# Designing a minibinder for a Streptomyces EF-hand protein

The target is an EF-hand domain-containing protein from Streptomyces, possibly represented here by just one domain. Its site is a largely helical surface that includes the end of the chain and mixes hydrophobic and charged side chains.

Target sequence: MADIVETAARKVFDRYDVDGDGQVTADEYRKVVAELEGSEITESQAQELIDSLDTNGDRQMSFEEFWAAMNG

Starting binder, 90 residues: SNPSEKRIKVILILKDGSEEIFYVNLEGKTLKEVRKIVIKNLDKIHKKSGGVPIKRVELIPENTDYDDEFLHEVLELIIHLVFPYMLKYQ

Structure prediction before any mutation:
Amino acid sequence: MADIVETAARKVFDRYDVDGDGQVTADEYRKVVAELEGSEITESQAQELIDSLDTNGDRQMSFEEFWAAMNG
Amino acid sequence: SNPSEKRIKVILILKDGSEEIFYVNLEGKTLKEVRKIVIKNLDKIHKKSGGVPIKRVELIPENTDYDDEFLHEVLELIIHLVFPYMLKYQ
Repeated sequence: MADIVETAARKVFDRYDVDGDGQVTADEYRKVVAELEGSEITESQAQELIDSLDTNGDRQMSFEEFWAAMNG
Repeated sequence: SNPSEKRIKVILILKDGSEEIFYVNLEGKTLKEVRKIVIKNLDKIHKKSGGVPIKRVELIPENTDYDDEFLHEVLELIIHLVFPYMLKYQ
């Protein structure tokens, strides 16, 4: 059960992680939202979301942080 | 939603401790139709709570085959759509 949802979460994260370095920046997230939803969120909105999940203070989101928020 | 059909039970735990549940019926639906259902429910719950952010989401597929590619695509879509409600910037 959890494996199928975690697998889906990994695929979503990987789509956000455009350059594949294992960290999602506000710019990467913003670009994916624009592509998928056809609307633009502000850089501030994207950064606030990522900062809210960022536990190590680097202003980027790892898969562990993303998954912890989903599975919290 | 019809409990005998393929569906996903979506459980949202809000930061105020409240719990909201909705179902996404998959039978005969496209991803576009599923997107509309999920967005409608997320907006309804967000408005009902007065904008309380989501703390945690649980997704429970029911009457489904885990090898089904459509199920996987729907799970990915729900995760993507829920994520921004973690901060209330909607």

The binder faces this site mainly with its second helix and third strand, and all substitutions are in the binder. Every structure and every change in binding described here is a computer prediction, not a measurement.

## Trial 1

Problem: The starting design is the running best. What do Val57Pro/Pro84Tyr, in the third strand and second helix, do?

Solution: Predicted binding is stronger, and both carry forward. Pro84 only grazed the target, whereas Tyr84 packs against target Val33, Glu37, Ser39 and Ile41 and hydrogen-bonds to Ser39. Pro57 still touches target Met70 but, having no amide hydrogen, loses valine's backbone hydrogen bond to it. Tyrosine's reach plausibly helps, though neither substitution is tested alone.

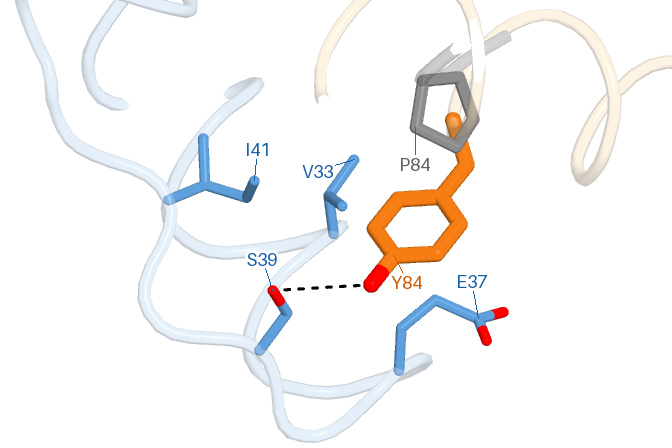
Pro84Tyr, with the old binder overlaid on the new pose, shows the old side chain in gray, the new in orange and target Val33, Glu37, Ser39 and Ile41 in blue. Here and below, any dashes link polar atoms that lie close in one sampled model; the text follows the consensus of the predictions, so the two can differ.

## Trial 2

Problem: Does lengthening an acidic loop residue, Asp65Glu, matter?

Solution: The variant is predicted to bind better and becomes the running best. Neither residue holds a steady contact with the target, and packing is lost between binder Arg56 and target Asn71, and binder Tyr84 and target Ile41. The contacts do not explain the gain.

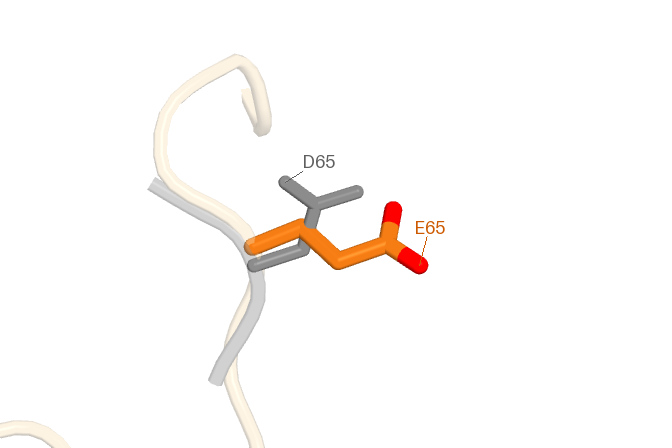
Asp65Glu is shown with no target residue near enough to draw.

## Trial 3

Problem: What follows from Phe83Trp/Gln90Met, in the second helix and at the binder's tip?

Solution: Predicted binding is much weaker, so the running best stands. Phe83 sat among target Tyr16, Tyr29, Leu49, Leu53, Met61, Phe66 and Met70. Trp83 gains target Ala69 and a backbone hydrogen bond to Tyr29 but loses Tyr16 and Met70, suggesting that its larger ring fits this pocket poorly. Met90 also gives up glutamine's hydrogen bonds to the target backbone at Gln45 and Leu49, so either substitution could be responsible.

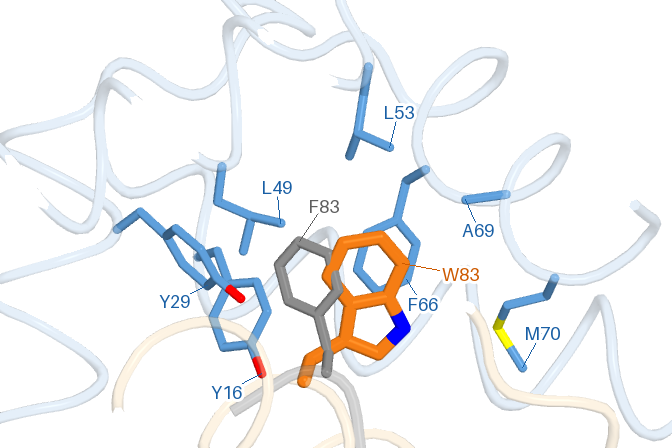
Phe83Trp is shown with target Tyr16, Tyr29, Leu49, Leu53, Phe66, Ala69 and Met70.

## Trial 4

Problem: How does Glu58Lys/Leu59Ile/Ile79Leu, spanning the third strand and second helix, fare?

Solution: This design is predicted to bind better, and all three substitutions join the running best. Lys58 packs on target Gly72, which Glu58 did not, and binder Pro57 gains a backbone hydrogen bond to that residue. Ile59 largely lets go of target Val5, while Leu79 picks it up, keeping target Ala8, Ala9 and Met70 but leaving Val12 and Phe66. A positive charge may suit the target's acidic chain end, though the credit cannot be divided.

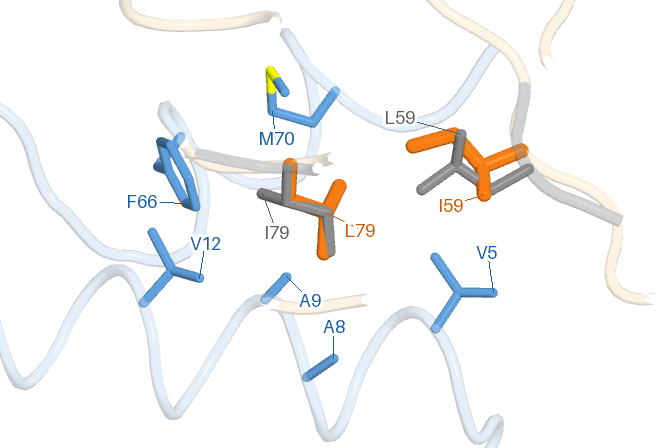
Ile79Leu and Leu59Ile are shown with target Val5, Ala8, Ala9, Val12, Phe66 and Met70.

## Trial 5

Problem: What happens with Pro57Ser/Tyr84Leu, which revisits the first trial's positions?

Solution: Predicted binding is weaker, and both are dropped. Ser57 hydrogen-bonds along the target backbone from Ala69 to Gly72, but proline's packing on Met70 goes. Leu84 keeps target Val33 and Glu37 yet, shorter than tyrosine and without its hydroxyl, misses Ser39 and Ile41. The extra hydrogen bonds at the strand apparently do not repay these losses.

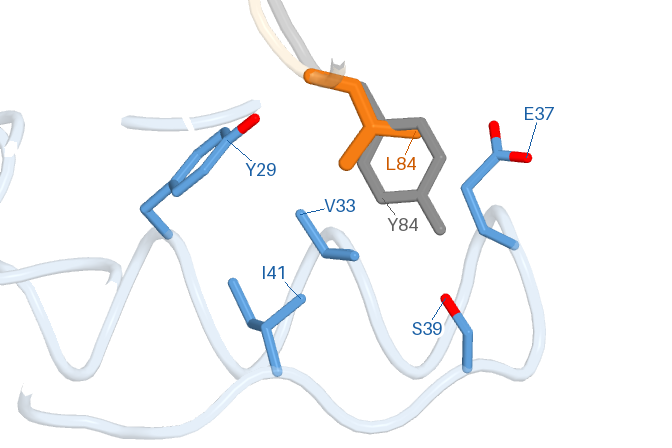
Tyr84Leu is shown with target Tyr29, Val33, Glu37, Ser39 and Ile41.

## Trial 6

Problem: What is the effect of Arg35Met, in the first helix?

Solution: On its own, it makes predicted binding much weaker, and Arg35 stays. Arginine formed a salt bridge with target Glu37, while neutral methionine finds no steady partner. The bridge from binder Glu76 to target Arg15 also disappears. With only one substitution involved, this is good evidence that charge pairing at Glu37 matters in the model.

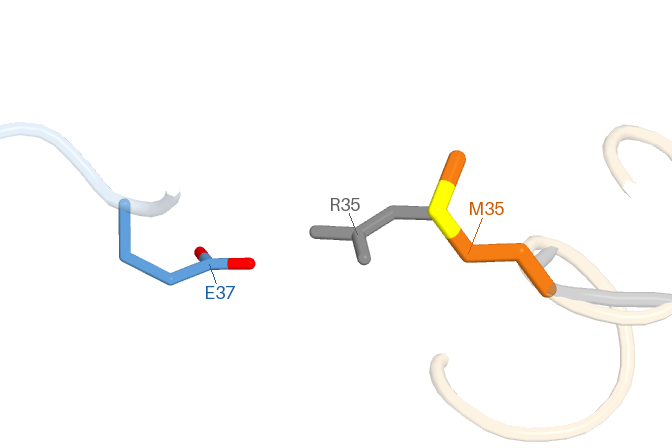
Arg35Met is shown with target Glu37.

## Trial 7

Problem: How do two isoleucines, Pro57Ile/His72Ile, affect the design?

Solution: The pair is predicted to bind much worse and is discarded. Ile57 still packs on target Met70, but its backbone hydrogen bond moves from target Gly72 to Ala69, and binder Lys58 loses Gly72. Binder Ile72 keeps histidine's contact with target Ile4 and adds Lys11, while binder Glu76 loses its bridge to target Arg15. A shifted strand or the broken bridge may outweigh the added packing.

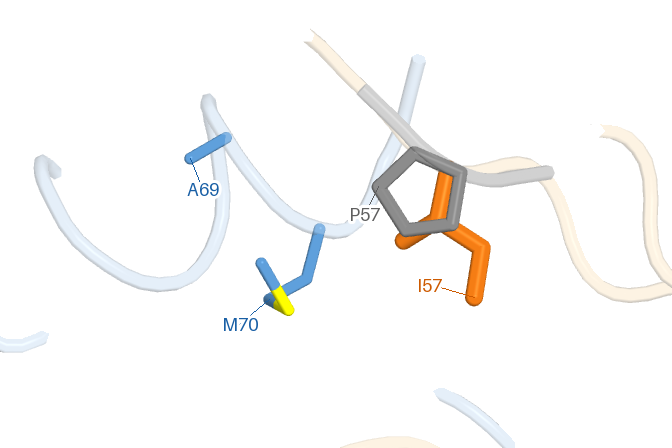
Pro57Ile is shown with target Ala69 and Met70.

## Trial 8

Problem: Does moving a side-chain branch, with Leu71Ile in the second helix, make a difference?

Solution: Predicted binding is about the same, and the running best keeps leucine. Leu71 packed against target Ile4, which Ile71 only brushes. Close packing from this position therefore seems to contribute little.

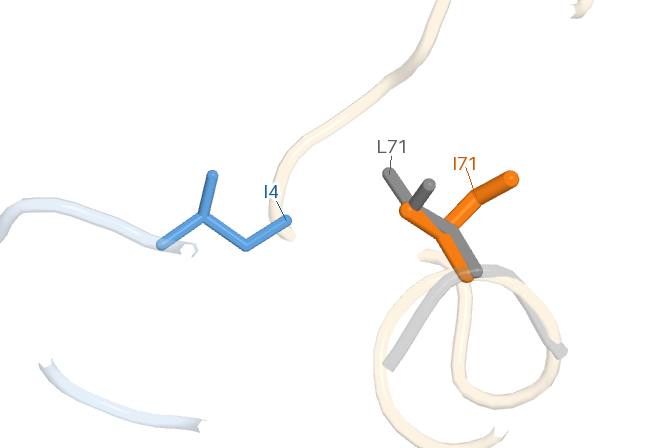
Leu71Ile is shown with target Ile4.

## Trial 9

Problem: What comes of placing threonine in both strand and helix, Lys58Thr/Met86Thr?

Solution: Predicted binding is far weaker, and neither is kept. Thr58 scarcely reaches target Gly72, where lysine packed. Met86 lay lightly against target Ala69 and Met70, and Thr86 just grazes Leu49 instead. Binder Gln90 also loses its hydrogen bond to target Gln45. Threonine's branching near the backbone tends to disfavor helices, so disturbance around position 86 may add to the loss at the strand.

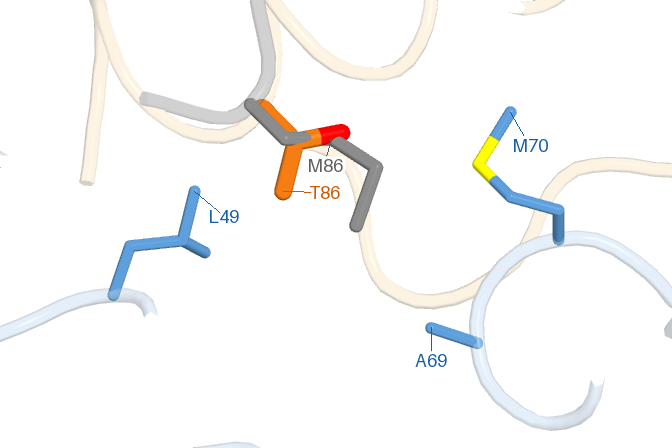
Met86Thr is shown with target Leu49, Ala69 and Met70.

## Trial 10

Problem: What do Leu71Glu/Leu81Val/Lys88Tyr, all along the second helix, do?

Solution: The variant is predicted to bind worse, leaving the running best unchanged. Glu71 abandons target Ile4, Val81 loses a faint contact with target Glu37, and Tyr88, like lysine, only skims target Gln45. Since loosening the Ile4 contact cost nothing evident in trial 8, these changes explain little. Added negative charge against an acidic target is one possible cause.

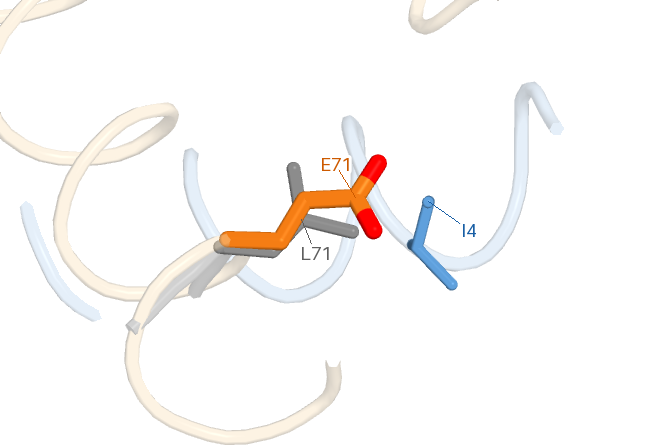
Leu71Glu is shown with target Ile4.

## Trial 11

Problem: How does the interface respond to two aromatic rings, Pro57Tyr/Met86Tyr?

Solution: Predicted binding is much weaker, and both are set aside. Tyr86 packs on target Leu49, Leu53 and Ala69, where methionine made only light contact with Ala69 and Met70. Tyr57 packs on target Ala69 and Met70, but its backbone bond shifts from Gly72 to Ala69. Binder Lys58 loses target Gly72, and binder Val82 loses target Met70. The rings may be gaining contacts by displacing their neighbors.

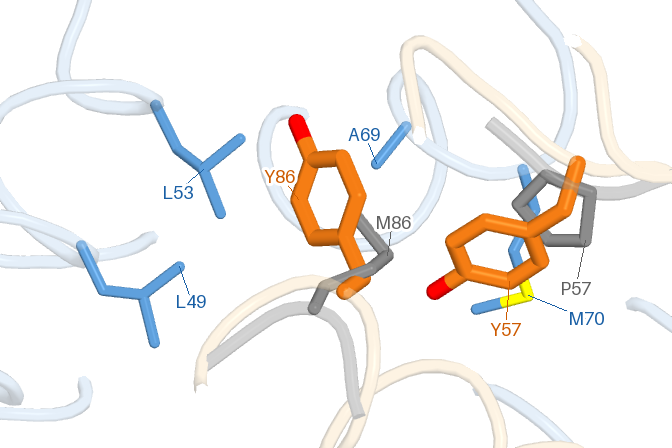
Pro57Tyr and Met86Tyr are shown with target Leu49, Leu53, Ala69 and Met70.

## Trial 12

Problem: What is the result of Lys58Gln/Phe83Arg, which removes a positive charge from the strand and adds one to the helix?

Solution: This design is predicted to bind far worse and is not retained. Arg83 hydrogen-bonds to target Tyr29 and keeps some packing, but loses phenylalanine's contacts with target Tyr16, Leu53 and Met61. Burying a charge among hydrophobic side chains is probably costly. Gln58 also loses target Gly72, so the pocket may not account for everything.

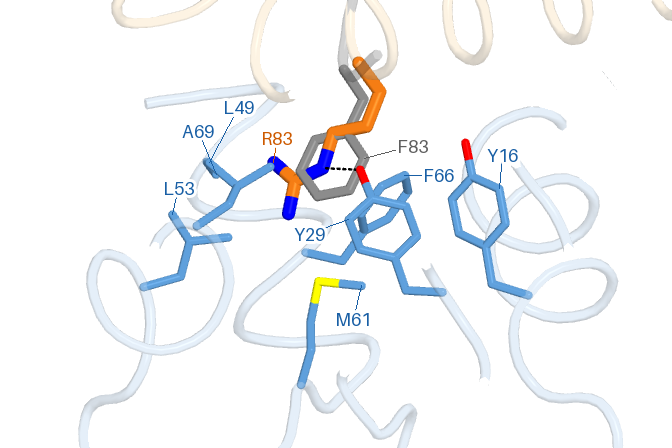
Phe83Arg is shown with target Tyr16, Tyr29, Leu49, Leu53, Met61, Phe66 and Ala69.

## Trial 13

Problem: What happens when the middle of the second helix receives Glu76Pro/Leu79Ser/Leu81Met?

Solution: Predicted binding is much weaker, and the running best holds. The variant cannot be placed reliably on the target, so its contacts are unknown. Previously, Glu76 bridged to target Arg15 and packed on Ala8, Lys11 and Val12, Leu79 covered a hydrophobic patch, and Leu81 grazed target Glu37. Proline may disrupt the helix, and small, polar serine is unlikely to replace leucine's packing.

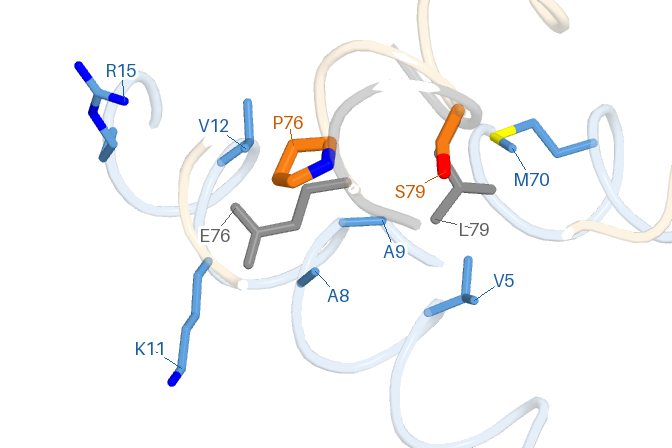
Glu76Pro and Leu79Ser are shown with target Val5, Ala8, Ala9, Lys11, Val12, Arg15 and Met70.

## Trial 14

Problem: How does Lys58His/Tyr66Leu/Leu75Val, spread over strand, loop and helix, compare?

Solution: It is predicted to bind worse, and none of it carries forward. His58 loses target Gly72, as does the backbone hydrogen bond from binder Pro57. Val75 trades target Ile4 for Val5 and Ala8. Binder Leu66 grazes target Met1, where tyrosine grazed Ala2 and Ile4. Either the loosened strand or the repacked helix could explain the decline.

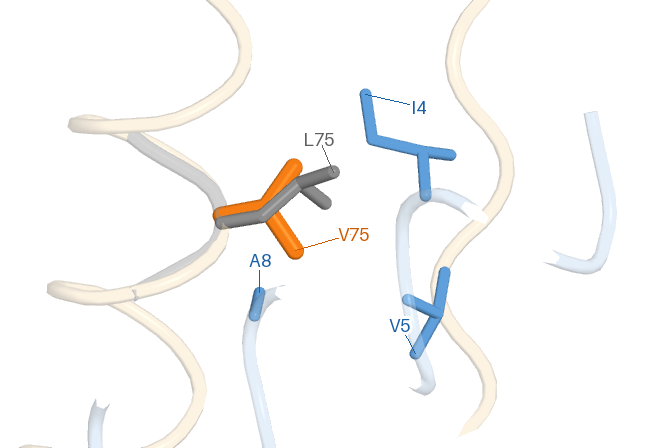
Leu75Val is shown with target Ile4, Val5 and Ala8.

## Trial 15

Problem: What does Tyr66Leu do by itself?

Solution: Predicted binding is essentially unchanged, so tyrosine stays. Leu66 now packs on target Ile4, which Tyr66 touched only lightly, without evident benefit. This suggests that the decline in trial 14 involves Lys58His, Leu75Val or both.

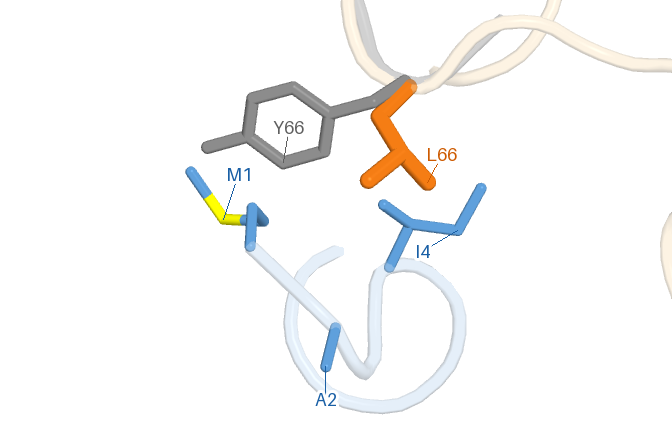
Tyr66Leu is shown with target Met1, Ala2 and Ile4.

## Trial 16

Problem: What follows from three charged substitutions, Pro57Lys/Leu81Asp/Met86Asp?

Solution: Predicted binding is far weaker, and all three are dropped. Lys57 preserves proline's contacts with target Met70 and Gly72 and adds a hydrogen bond to the Ala69 backbone. However, Asp81 puts a negative charge beside target Glu37, which leucine merely brushed, and Asp86 lies near hydrophobic target Leu49. Repulsion is a plausible cause, along with lost contacts from binder Lys58 to target Gly72 and binder Glu76 to target Arg15.

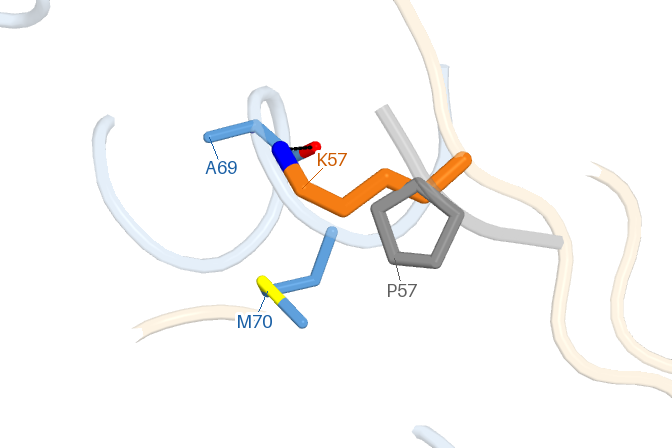
Pro57Lys is shown with target Ala69 and Met70.

## Trial 17

Problem: What do Leu75Met/Gln90Ala, in the second helix and at the tip, do?

Solution: The pair is predicted to bind much worse and is not adopted. Met75 moves from target Ile4 to Val5, which binder Pro61 no longer touches. Ala90 loses glutamine's packing on target Glu48 and Leu49 and its hydrogen bonds to the target backbone. Those bonds also vanished in trial 3, suggesting that they matter, although neither trial isolates them.

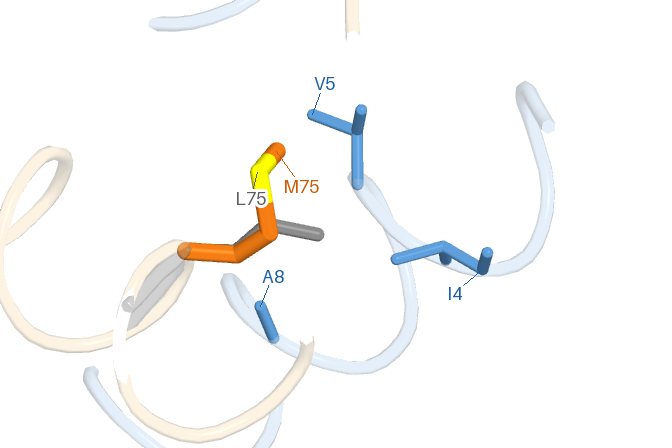
Leu75Met is shown with target Ile4, Val5 and Ala8.

## What this target wants from a binder

The overall best is the design from trial 4, carrying Val57Pro/Glu58Lys/Leu59Ile/Asp65Glu/Ile79Leu/Pro84Tyr. It is predicted to bind much better than the starting design, and its interface is modelled with confidence.

Final sequence: SNPSEKRIKVILILKDGSEEIFYVNLEGKTLKEVRKIVIKNLDKIHKKSGGVPIKRPKIIPENTEYDDEFLHEVLELILHLVFYYMLKYQ

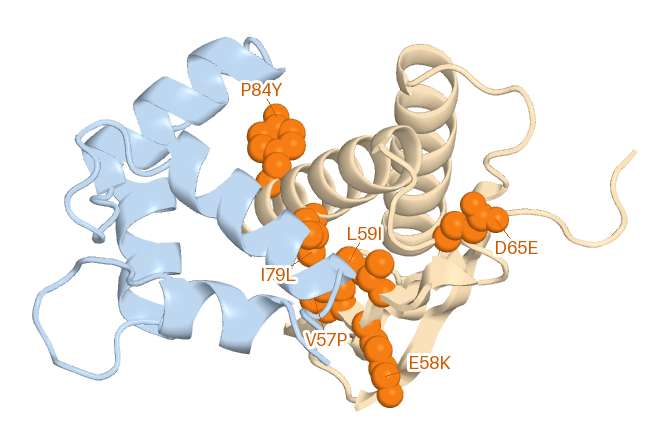
The final complex shows the target in pale blue and the binder in pale orange, with side chains that differ from the start as orange spheres.

The predictions favor a hydrophobic face on the binder's second helix: Leu75 against target Ile4, Leu79 over target Val5, Ala8, Ala9 and Met70, and Phe83 in the pocket around target Leu49, Leu53 and Phe66. Binder Tyr84 extends this face with a ring and a hydroxyl that reaches target Ser39.

Around that core, they favor complementary polar groups. The clearest case is positive Arg35 opposite target Glu37. The best design also pairs Glu76 with target Arg15, hydrogen-bonds His80 to target Tyr16 and Glu37, and sets Gln90 against the target backbone. On the binder's strand, Pro57 and Lys58 hold the target's chain end.

The predictions argue against removing the charge at binder position 35. With less certainty, because the substitutions came in groups, they disfavor tryptophan or arginine at 83, proline at 76, serine at 79, an acid beside target Glu37, and replacing binder Pro57, Lys58, Met86 or Gln90. Binder positions 66 and 71 each tolerate a hydrophobic swap. Throughout, a new contact does not by itself mean stronger predicted binding, so weigh what each substitution adds against what it displaces.